User: The target is a cation transporter from Clostridium, possibly a single domain of it.

Target sequence: MNNEEKLELVLEGLNCAGCSAKIEDRVNKLEDVESASINFANKVLTIKFRNLNKKNIIMKDTRSIVNKLEPHVKVLERQKT

Starting antibody Fv, numbered sequentially along each chain: VH: QVQLQQSDAELVKPGASVKISCKASGYTITSYFMHWVKQKPEQGLEWIGYINPKDGDTKYNEKFKGKATLTADKSSSTAYMQLNSLTSEDSAVYFCKMGKHKYWGQGTTLTVSS VL: DIVMTQSQKFMSTSLGNRVSVTCKASQNNDRGVAWFQQKPGQSPKTLIYSDSSRYSGVPDRFTGSGSGTDFTLTINNVQSEDLAEYFCQQEPPFALTFGGGTKLEIK

In silico complex, binder last:
């Protein structure tokens, strides 16, 4: 079992596909992130990672990336488990 | 198999510039940052900066702004670091390092001597 | 800026012993720590990431531990090939910050 964890974030107000791609690229490059993808149709950023202890820092860094690139987009955790 | 192959050692005069290359193979270069690190003899490792090969964005350690210029050519899967206005303090081994993962280049020794 | 400090520049041990290399961060920012081994004349080799995760191919006698500001690389059953310098690094998302290194000597 790979111990893969998943985080789904709603990017409320995201309306630029180019910005979506840049957010996706930067989140994919975070040290503790295995992969990240944005579904532009429903504005959900899905982040896969292995170390559950790093969830909070991944969330913090993702919010920082989004805020810098799209200051008006709100980042909301879709599901808490 | 992932490999970062750096260019050969350089011997240069003070005031010159040098461009060190780092060719990536075994992975898609645009998927990760490329970092550059300086190591002087008997000293520790010092971060110079990174480049995102996908779009050319860079970030530099403040100490190296103006000294180092990072570029990348994604069609040749090669990252570059240019060092300007060389002095003896720039004599060191320089490494490229793949972001997120364990892979380092073999190092490029730069000697600045009159 | 975060400073990573390895207070012991040199350590001596004997074959088969257990040795602990320590690293202290100047402040706790919840970032991970990686550990590197550099043998003489070679490039660094990453041993540990995210505090305690070993890369594949790294012997299990190398273990990483610690939290907050205090981190440790432990080498159990020290072998002759472990003669190297060991560096810690805080894993920021973008910048890399290295400790000054600890040279392990085997007497």
């Amino acid at each position: 079992m790979n111990n893969e964890e998943k985080l789904e974030l709603v990017l409320e107000g995201l309306n630029c596909a180019g910005c979506s791609a840049k957010i996706e690229d930067r989140v994919n490059k975070l040290e503790d992130v295995e992969s990240a993808s944005i579904n532009f149709a429903n504005k959900v950023l899905t982040i896969k990672f292995r170390n559950l202890n790093k969830k909070n820092i991944i969330m913090k860094d993702t919010r920082s990336i989004v805020n810098k690139l799209e200051p008006h987009v709100k980042v909301l955790e879709r599901q808490k488990t | 198999q992932v490999q970062l192959q750096q260019s050969d050692a350089e011997l240069v005069k003070p005031g010159a510039s040098v461009k060190i290359s780092c060719k990536a193979s075994g992975y898609t270069i645009t998927s990760y940052f490329m970092h550059w690190v300086k190591q002087k003899p008997e000293q520790g490792l010092e971060w110079i900066g990174y480049i995102n090969p996908k779009d050319g964005d860079t970030k530099y350690n403040e100490k190296f702004k103006g000294k180092a210029t990072l570029t990348a050519d994604k069609s040749s899967s090669t990252a570059y670091m240019q060092l300007n206005s060389l002095t003896s303090e720039d004599s060191a081994v320089y490494f490229c390092k793949m972001g997120k993962h364990k892979y380092w280049g073999q190092g490029t020794t730069l000697t600045v001597s009159s | 800026d975060i400073v990573m400090t390895q207070s012991q520049k040199f350590m001596s041990t004997s074959l088969g012993n257990r040795v602990s290399v320590t690293c202290k961060a100047s402040q706790n920012n919840d970032r991970g720590v990686a550990w590197f081994q550099q043998k003489p004349g070679q490039s660094p080799k990453t041993l540990i990431y995210s505090d305690s995760s070993r890369y594949s191919g790294v012997p299990d006698r190398f273990t990483g531990s610690g939290s907050g500001t205090d981190f440790t690389l432990t080498i159990n059953n020290v072998q002759s090939e472990d003669l190297a310098e060991y560096f810690c690094q805080q894993e920021p998302p973008f910048a890399l910050t290295f400790g000054g290194g600890t040279k392990l000597e085997i007497k």

Advisor: All structures and binding effects here are computed estimates that would need confirming by experiment.

User: The first mutant is VH Y32→P + VL G32→L. The old residues graze target K29 and K54, respectively. Is it a predicted upgrade or downgrade?

Advisor: A large downgrade, with no reliable pose. Proline may distort its loop, or leucine may crowd the interface.

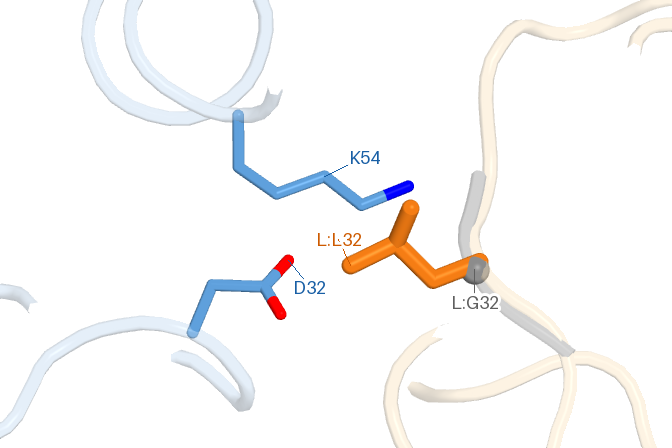
VL G32→L laid onto the earlier pose near target D32 and K54, with the old side chain gray, the new one orange and target residues blue. Throughout, dashed lines are the polar contacts of just the one model drawn; the discussion ignores those that don't recur across predictions.

User: VH F33 rests against target K29. Is VH F33→W a gain or a loss for binding?

Advisor: Seemingly a large loss, as modelled. Tryptophan still packs against K29, so the contacts don't explain it; the ring may be too bulky.

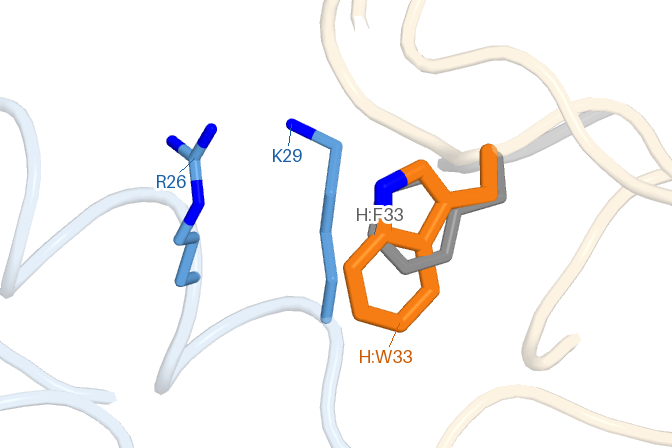
VH F33→W near target R26 and K29.

User: In VH T30→D + S31→G, threonine's backbone hydrogen-bonds to target K29, which serine only brushes. Is the pair deleterious?

Advisor: No, it is predicted to be neutral. Both contacts persist, and VH H101 adds a hydrogen bond to target E31. A backbone bond probably cares little about the side chain.

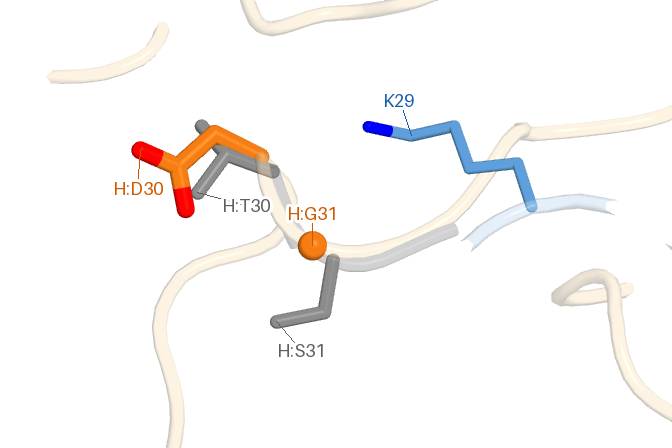
VH T30→D + S31→G near target K29.

User: VL R31 packs against target I57 and salt-bridges D61, while VL S50 hydrogen-bonds to target D32. Is VL R31→Y + S50→F harmful or helpful?

Advisor: Very harmful in the prediction, which finds no convincing pose. Losing the charge and the hydroxyl for two bulky rings may disrupt this patch.

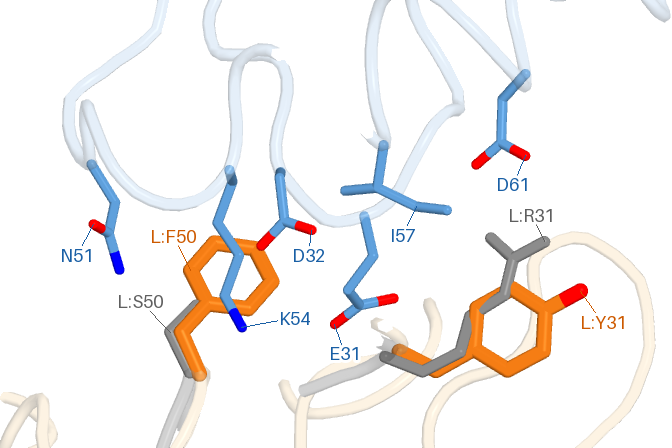
VL R31→Y + S50→F laid onto the earlier pose near target D32, I57 and D61.

User: Is VH F33→Q, replacing the ring against target K29, an improvement or a regression?

Advisor: A predicted regression. Glutamine keeps that contact, VH N52 gains a hydrogen bond to K29, and VH K102 salt-bridges target E31. Even so, lysine's hydrocarbon stem may prefer a nonpolar neighbor.

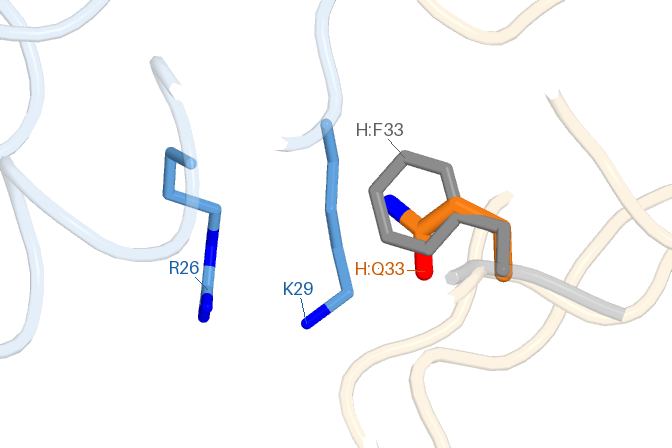
VH F33→Q near target R26 and K29.

User: VH K54 salt-bridges target D25, and VH D57 packs and pairs with target R26. What happens to binding with VH K54→S + D57→E?

Advisor: Predicted binding goes up, making this the best design so far. Serine hydrogen-bonds to target D25 and K29, glutamate keeps the R26 bridge, and VH N52 bonds to K29. Removing a positive charge near R26 and K29 may help, though neither mutation is tested alone.

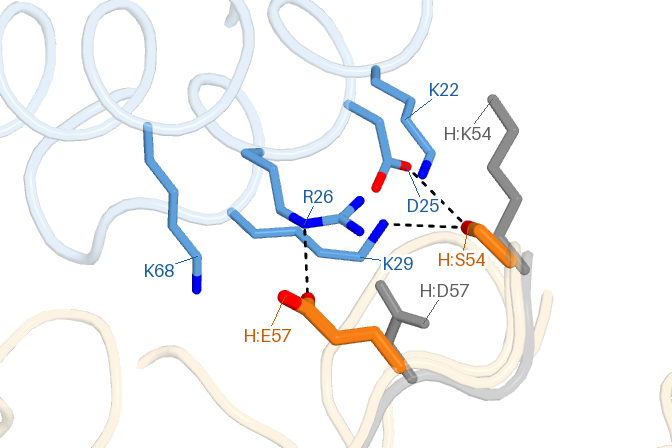
VH K54→S + D57→E near target D25, R26 and K29.

User: Building on that, take VL D30→G + R31→Y. Aspartate skims target K54 and I57; arginine contacts I57 and bridges D61. Upgrade or downgrade?

Advisor: A predicted downgrade. Glycine stays peripheral, and tyrosine packs against both I57 and D61, hydrogen-bonding to the latter. That may be a poor substitute for a charge pair.

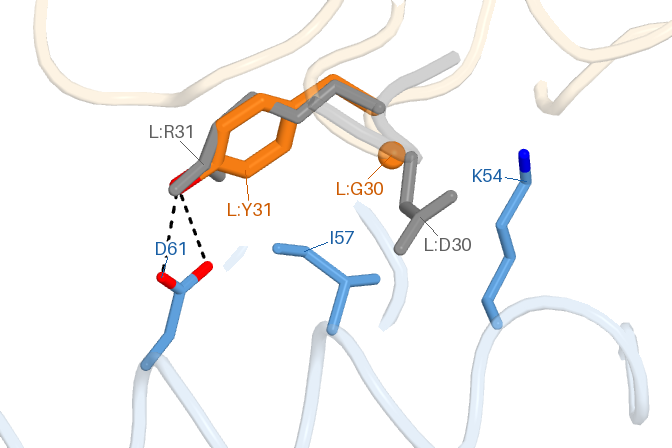
VL D30→G + R31→Y near target K54, I57 and D61.

User: VL R31→D reverses the charge paired with target D61. Gain or loss?

Advisor: A large computed loss. Aspartate only grazes target K60, and VH N52 and K100 lose contacts with target K29 and N28. Repulsion from D61 plausibly shifts the whole pose.

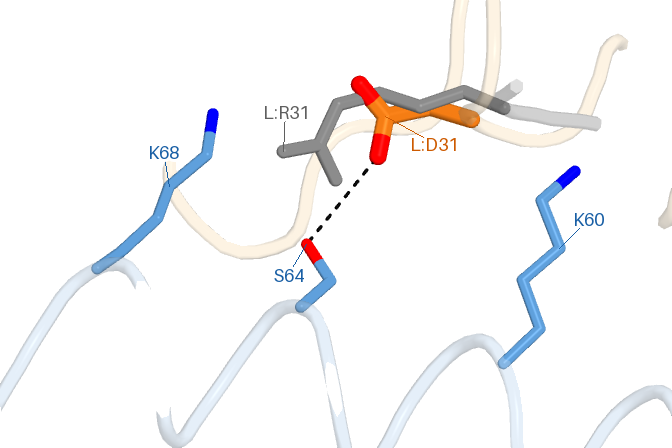
VL R31→D near target K60, S64 and K68, with the old binder laid onto the new pose.

User: VH N52 hydrogen-bonds to target D25 and K29 and packs against the latter. Is VH N52→D deleterious?

Advisor: Yes, in the prediction. Aspartate bridges target R26 and K29 but sits close to D25, which loses its bond to VH S54. Repulsion between the acids probably outweighs the new bridges.

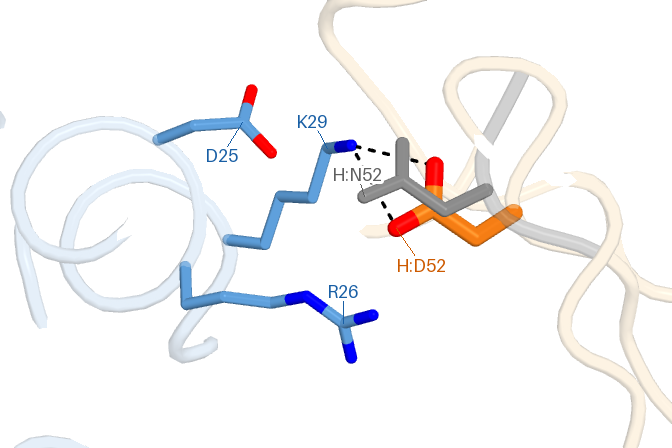
VH N52→D near target D25, R26 and K29.

User: VH F33 now lies against target R26 and K29, while VH N52 bonds to D25 and K29. Is VH F33→Y + N52→D harmful or helpful?

Advisor: Harmful, as modelled. Tyrosine packs against K29 only, and aspartate repeats its bridges and its close approach to D25. Tyrosine does not rescue the aspartate, and its own effect is unclear.

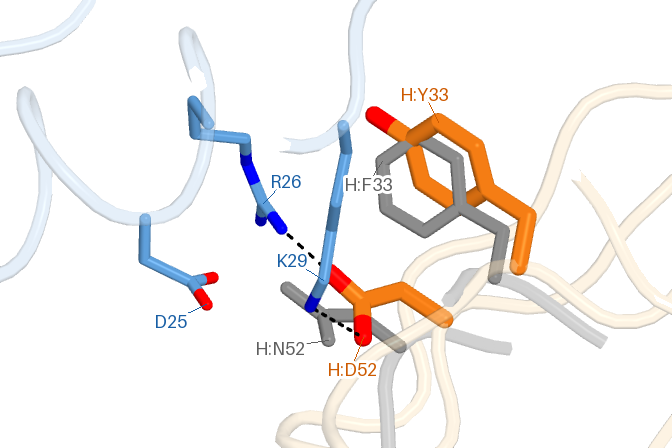
VH F33→Y + N52→D near target D25, R26 and K29.

User: VL G32 lightly touches target E31 and K54. Does VL G32→S improve on the best design so far or regress?

Advisor: It is a predicted improvement and is carried forward. Serine hydrogen-bonds to target D32 and K54, and VL F94 settles against target K29 and L30. A small hydroxyl seems to reach both charged partners without crowding them.

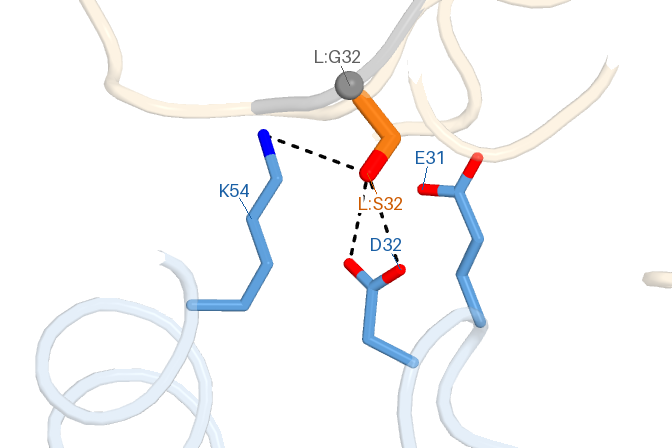
VL G32→S near target E31, D32 and K54.

User: VL R31 holds target I57 and D61, and VL S50 now just brushes target D32 and N51. What happens with VL R31→N + S50→H?

Advisor: Predicted binding falls sharply. Histidine bonds to D32 and packs against I57, but asparagine merely grazes target K60. The missing D61 bridge is a likely cause, though histidine may contribute.

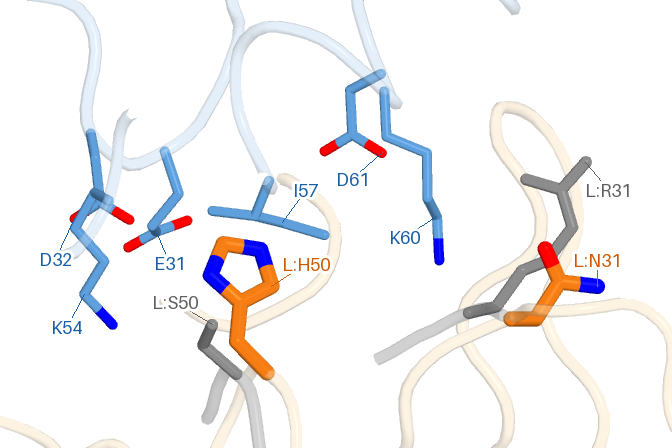
VL R31→N + S50→H near target D32, I57, K60 and D61, with the old binder laid onto the new pose.

User: Is VL R31→Y alone, replacing the arginine against target I57 and D61, an upgrade or a downgrade?

Advisor: A predicted downgrade. Tyrosine again packs against both and hydrogen-bonds to D61, while VL F94 leaves target R26 and K29. With the mutation isolated, the case for a positive charge here is stronger.

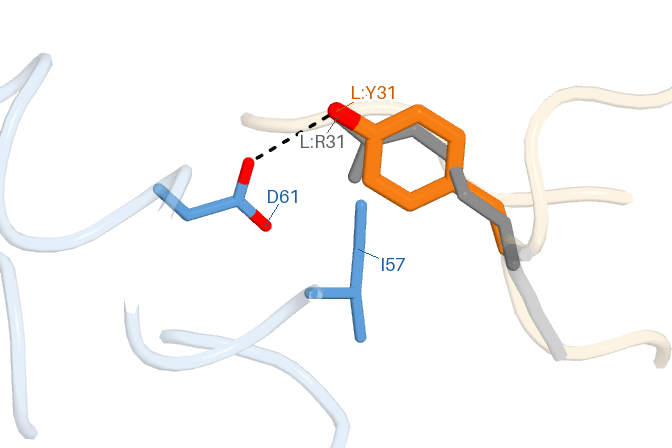
VL R31→Y near target I57 and D61.

User: VH E57 bridges target R26, and VL S50 skims target D32 and N51. Is VH E57→W + VL S50→A a gain or a loss?

Advisor: Seemingly a large loss, by the prediction. Tryptophan lies against R26, and alanine makes no lasting contact. I suspect the lost salt bridge, but the two effects can't be separated.

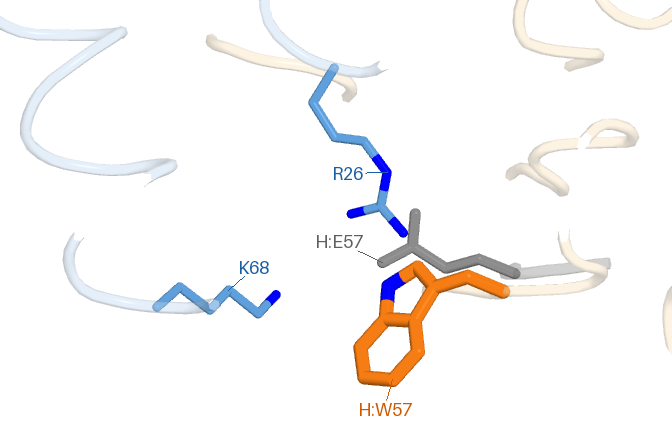
VH E57→W near target R26 and K68.

User: VH F33 packs against target K29, and VL P93 against target L30 and D61. Is VH F33→L + VL P93→L deleterious?

Advisor: No, it is predicted to be advantageous and becomes the best design so far. The VH leucine keeps the K29 contact, and the VL leucine keeps only D61. The contacts don't explain the gain; either leucine may simply fit better.

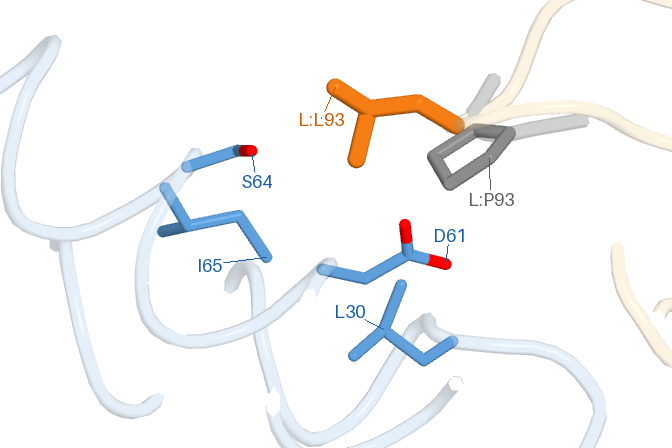
VL P93→L near target L30, D61, S64 and I65.

User: VH L33 and N52 both lean on target K29, with N52 also bonding to it and D25. Is VH L33→P + N52→P harmful or helpful?

Advisor: Very harmful, as computed. Neither proline keeps a stable contact, and VH T30 loses its backbone bond to K29. Prolines cannot donate hydrogen bonds and may deform both loops.

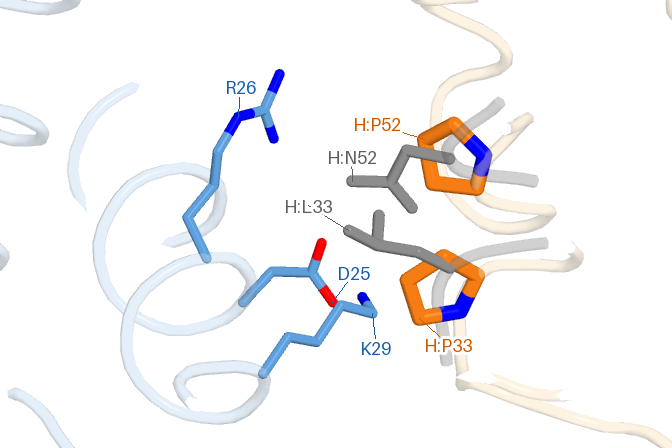
VH L33→P + N52→P near target D25, R26 and K29.

User: VH K100 hydrogen-bonds to the backbone of target N28 and V33 and packs against K29. Is VH K100→N an improvement or a regression?

Advisor: Neither; it is predicted to perform on par and isn't kept. Asparagine only brushes target N28 through E31. Perhaps lysine's bonds barely repay the cost of shedding water from its charge.

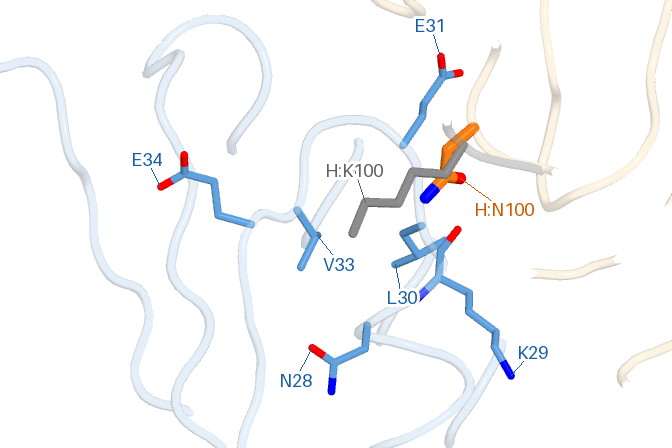
VH K100→N near target N28, K29, L30, E31 and V33.

User: VH N52 bonds to target D25 and K29, and VL L93 packs against target D61. What happens with VH N52→R + VL L93→H?

Advisor: Predicted binding drops steeply. Arginine packs against target R26 and K29, setting like charges together, while histidine loses steady contact. VH S54 also releases D25. Repulsion and lost packing may both contribute.

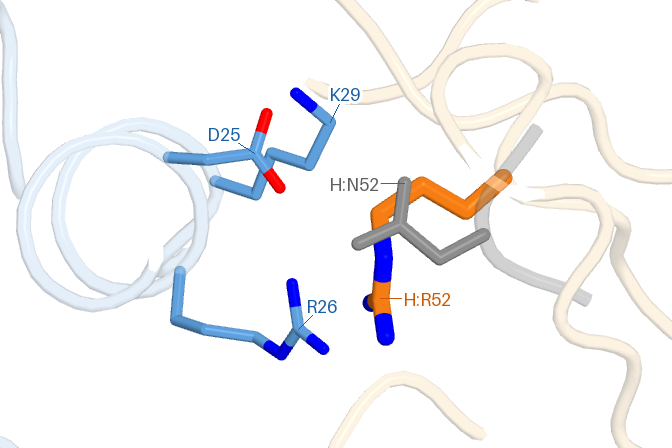
VH N52→R near target D25, R26 and K29.

User: Which design is best overall?

Advisor: The one carrying VH F33→L + K54→S + D57→E and VL G32→S + P93→L. It is predicted to bind far better than the start, with a confidently modelled interface.

Its sequence: VH: QVQLQQSDAELVKPGASVKISCKASGYTITSYLMHWVKQKPEQGLEWIGYINPSDGETKYNEKFKGKATLTADKSSSTAYMQLNSLTSEDSAVYFCKMGKHKYWGQGTTLTVSS VL: DIVMTQSQKFMSTSLGNRVSVTCKASQNNDRSVAWFQQKPGQSPKTLIYSDSSRYSGVPDRFTGSGSGTDFTLTINNVQSEDLAEYFCQQEPLFALTFGGGTKLEIK

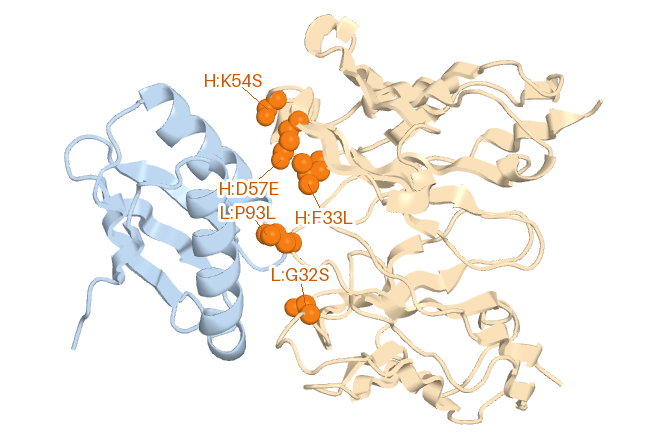
The whole final complex, with the target pale blue, the binder pale orange and side chains that differ from the start as orange spheres.

User: What does this target want from a binder?

Advisor: Around target D25, R26 and K29, the predictions favor neutral hydrogen-bonding side chains at VH 52 and 54, acids at VH 55 and 57 facing R26, and a moderately sized nonpolar residue at VH 33 against K29.

In VL, they favor arginine at 31 for target I57 and D61, serine at 32 for target D32 and K54, and small, polar S50. The best design also pairs VL D51 with target K54 and packs VL L93 and F94 against target D61, K29, L30 and I65. VH 30, 31 and 100 appear more tolerant.

The predictions argue against replacing VL R31, charging VH 52, putting tryptophan or glutamine at VH 33, or introducing prolines into these VH loops.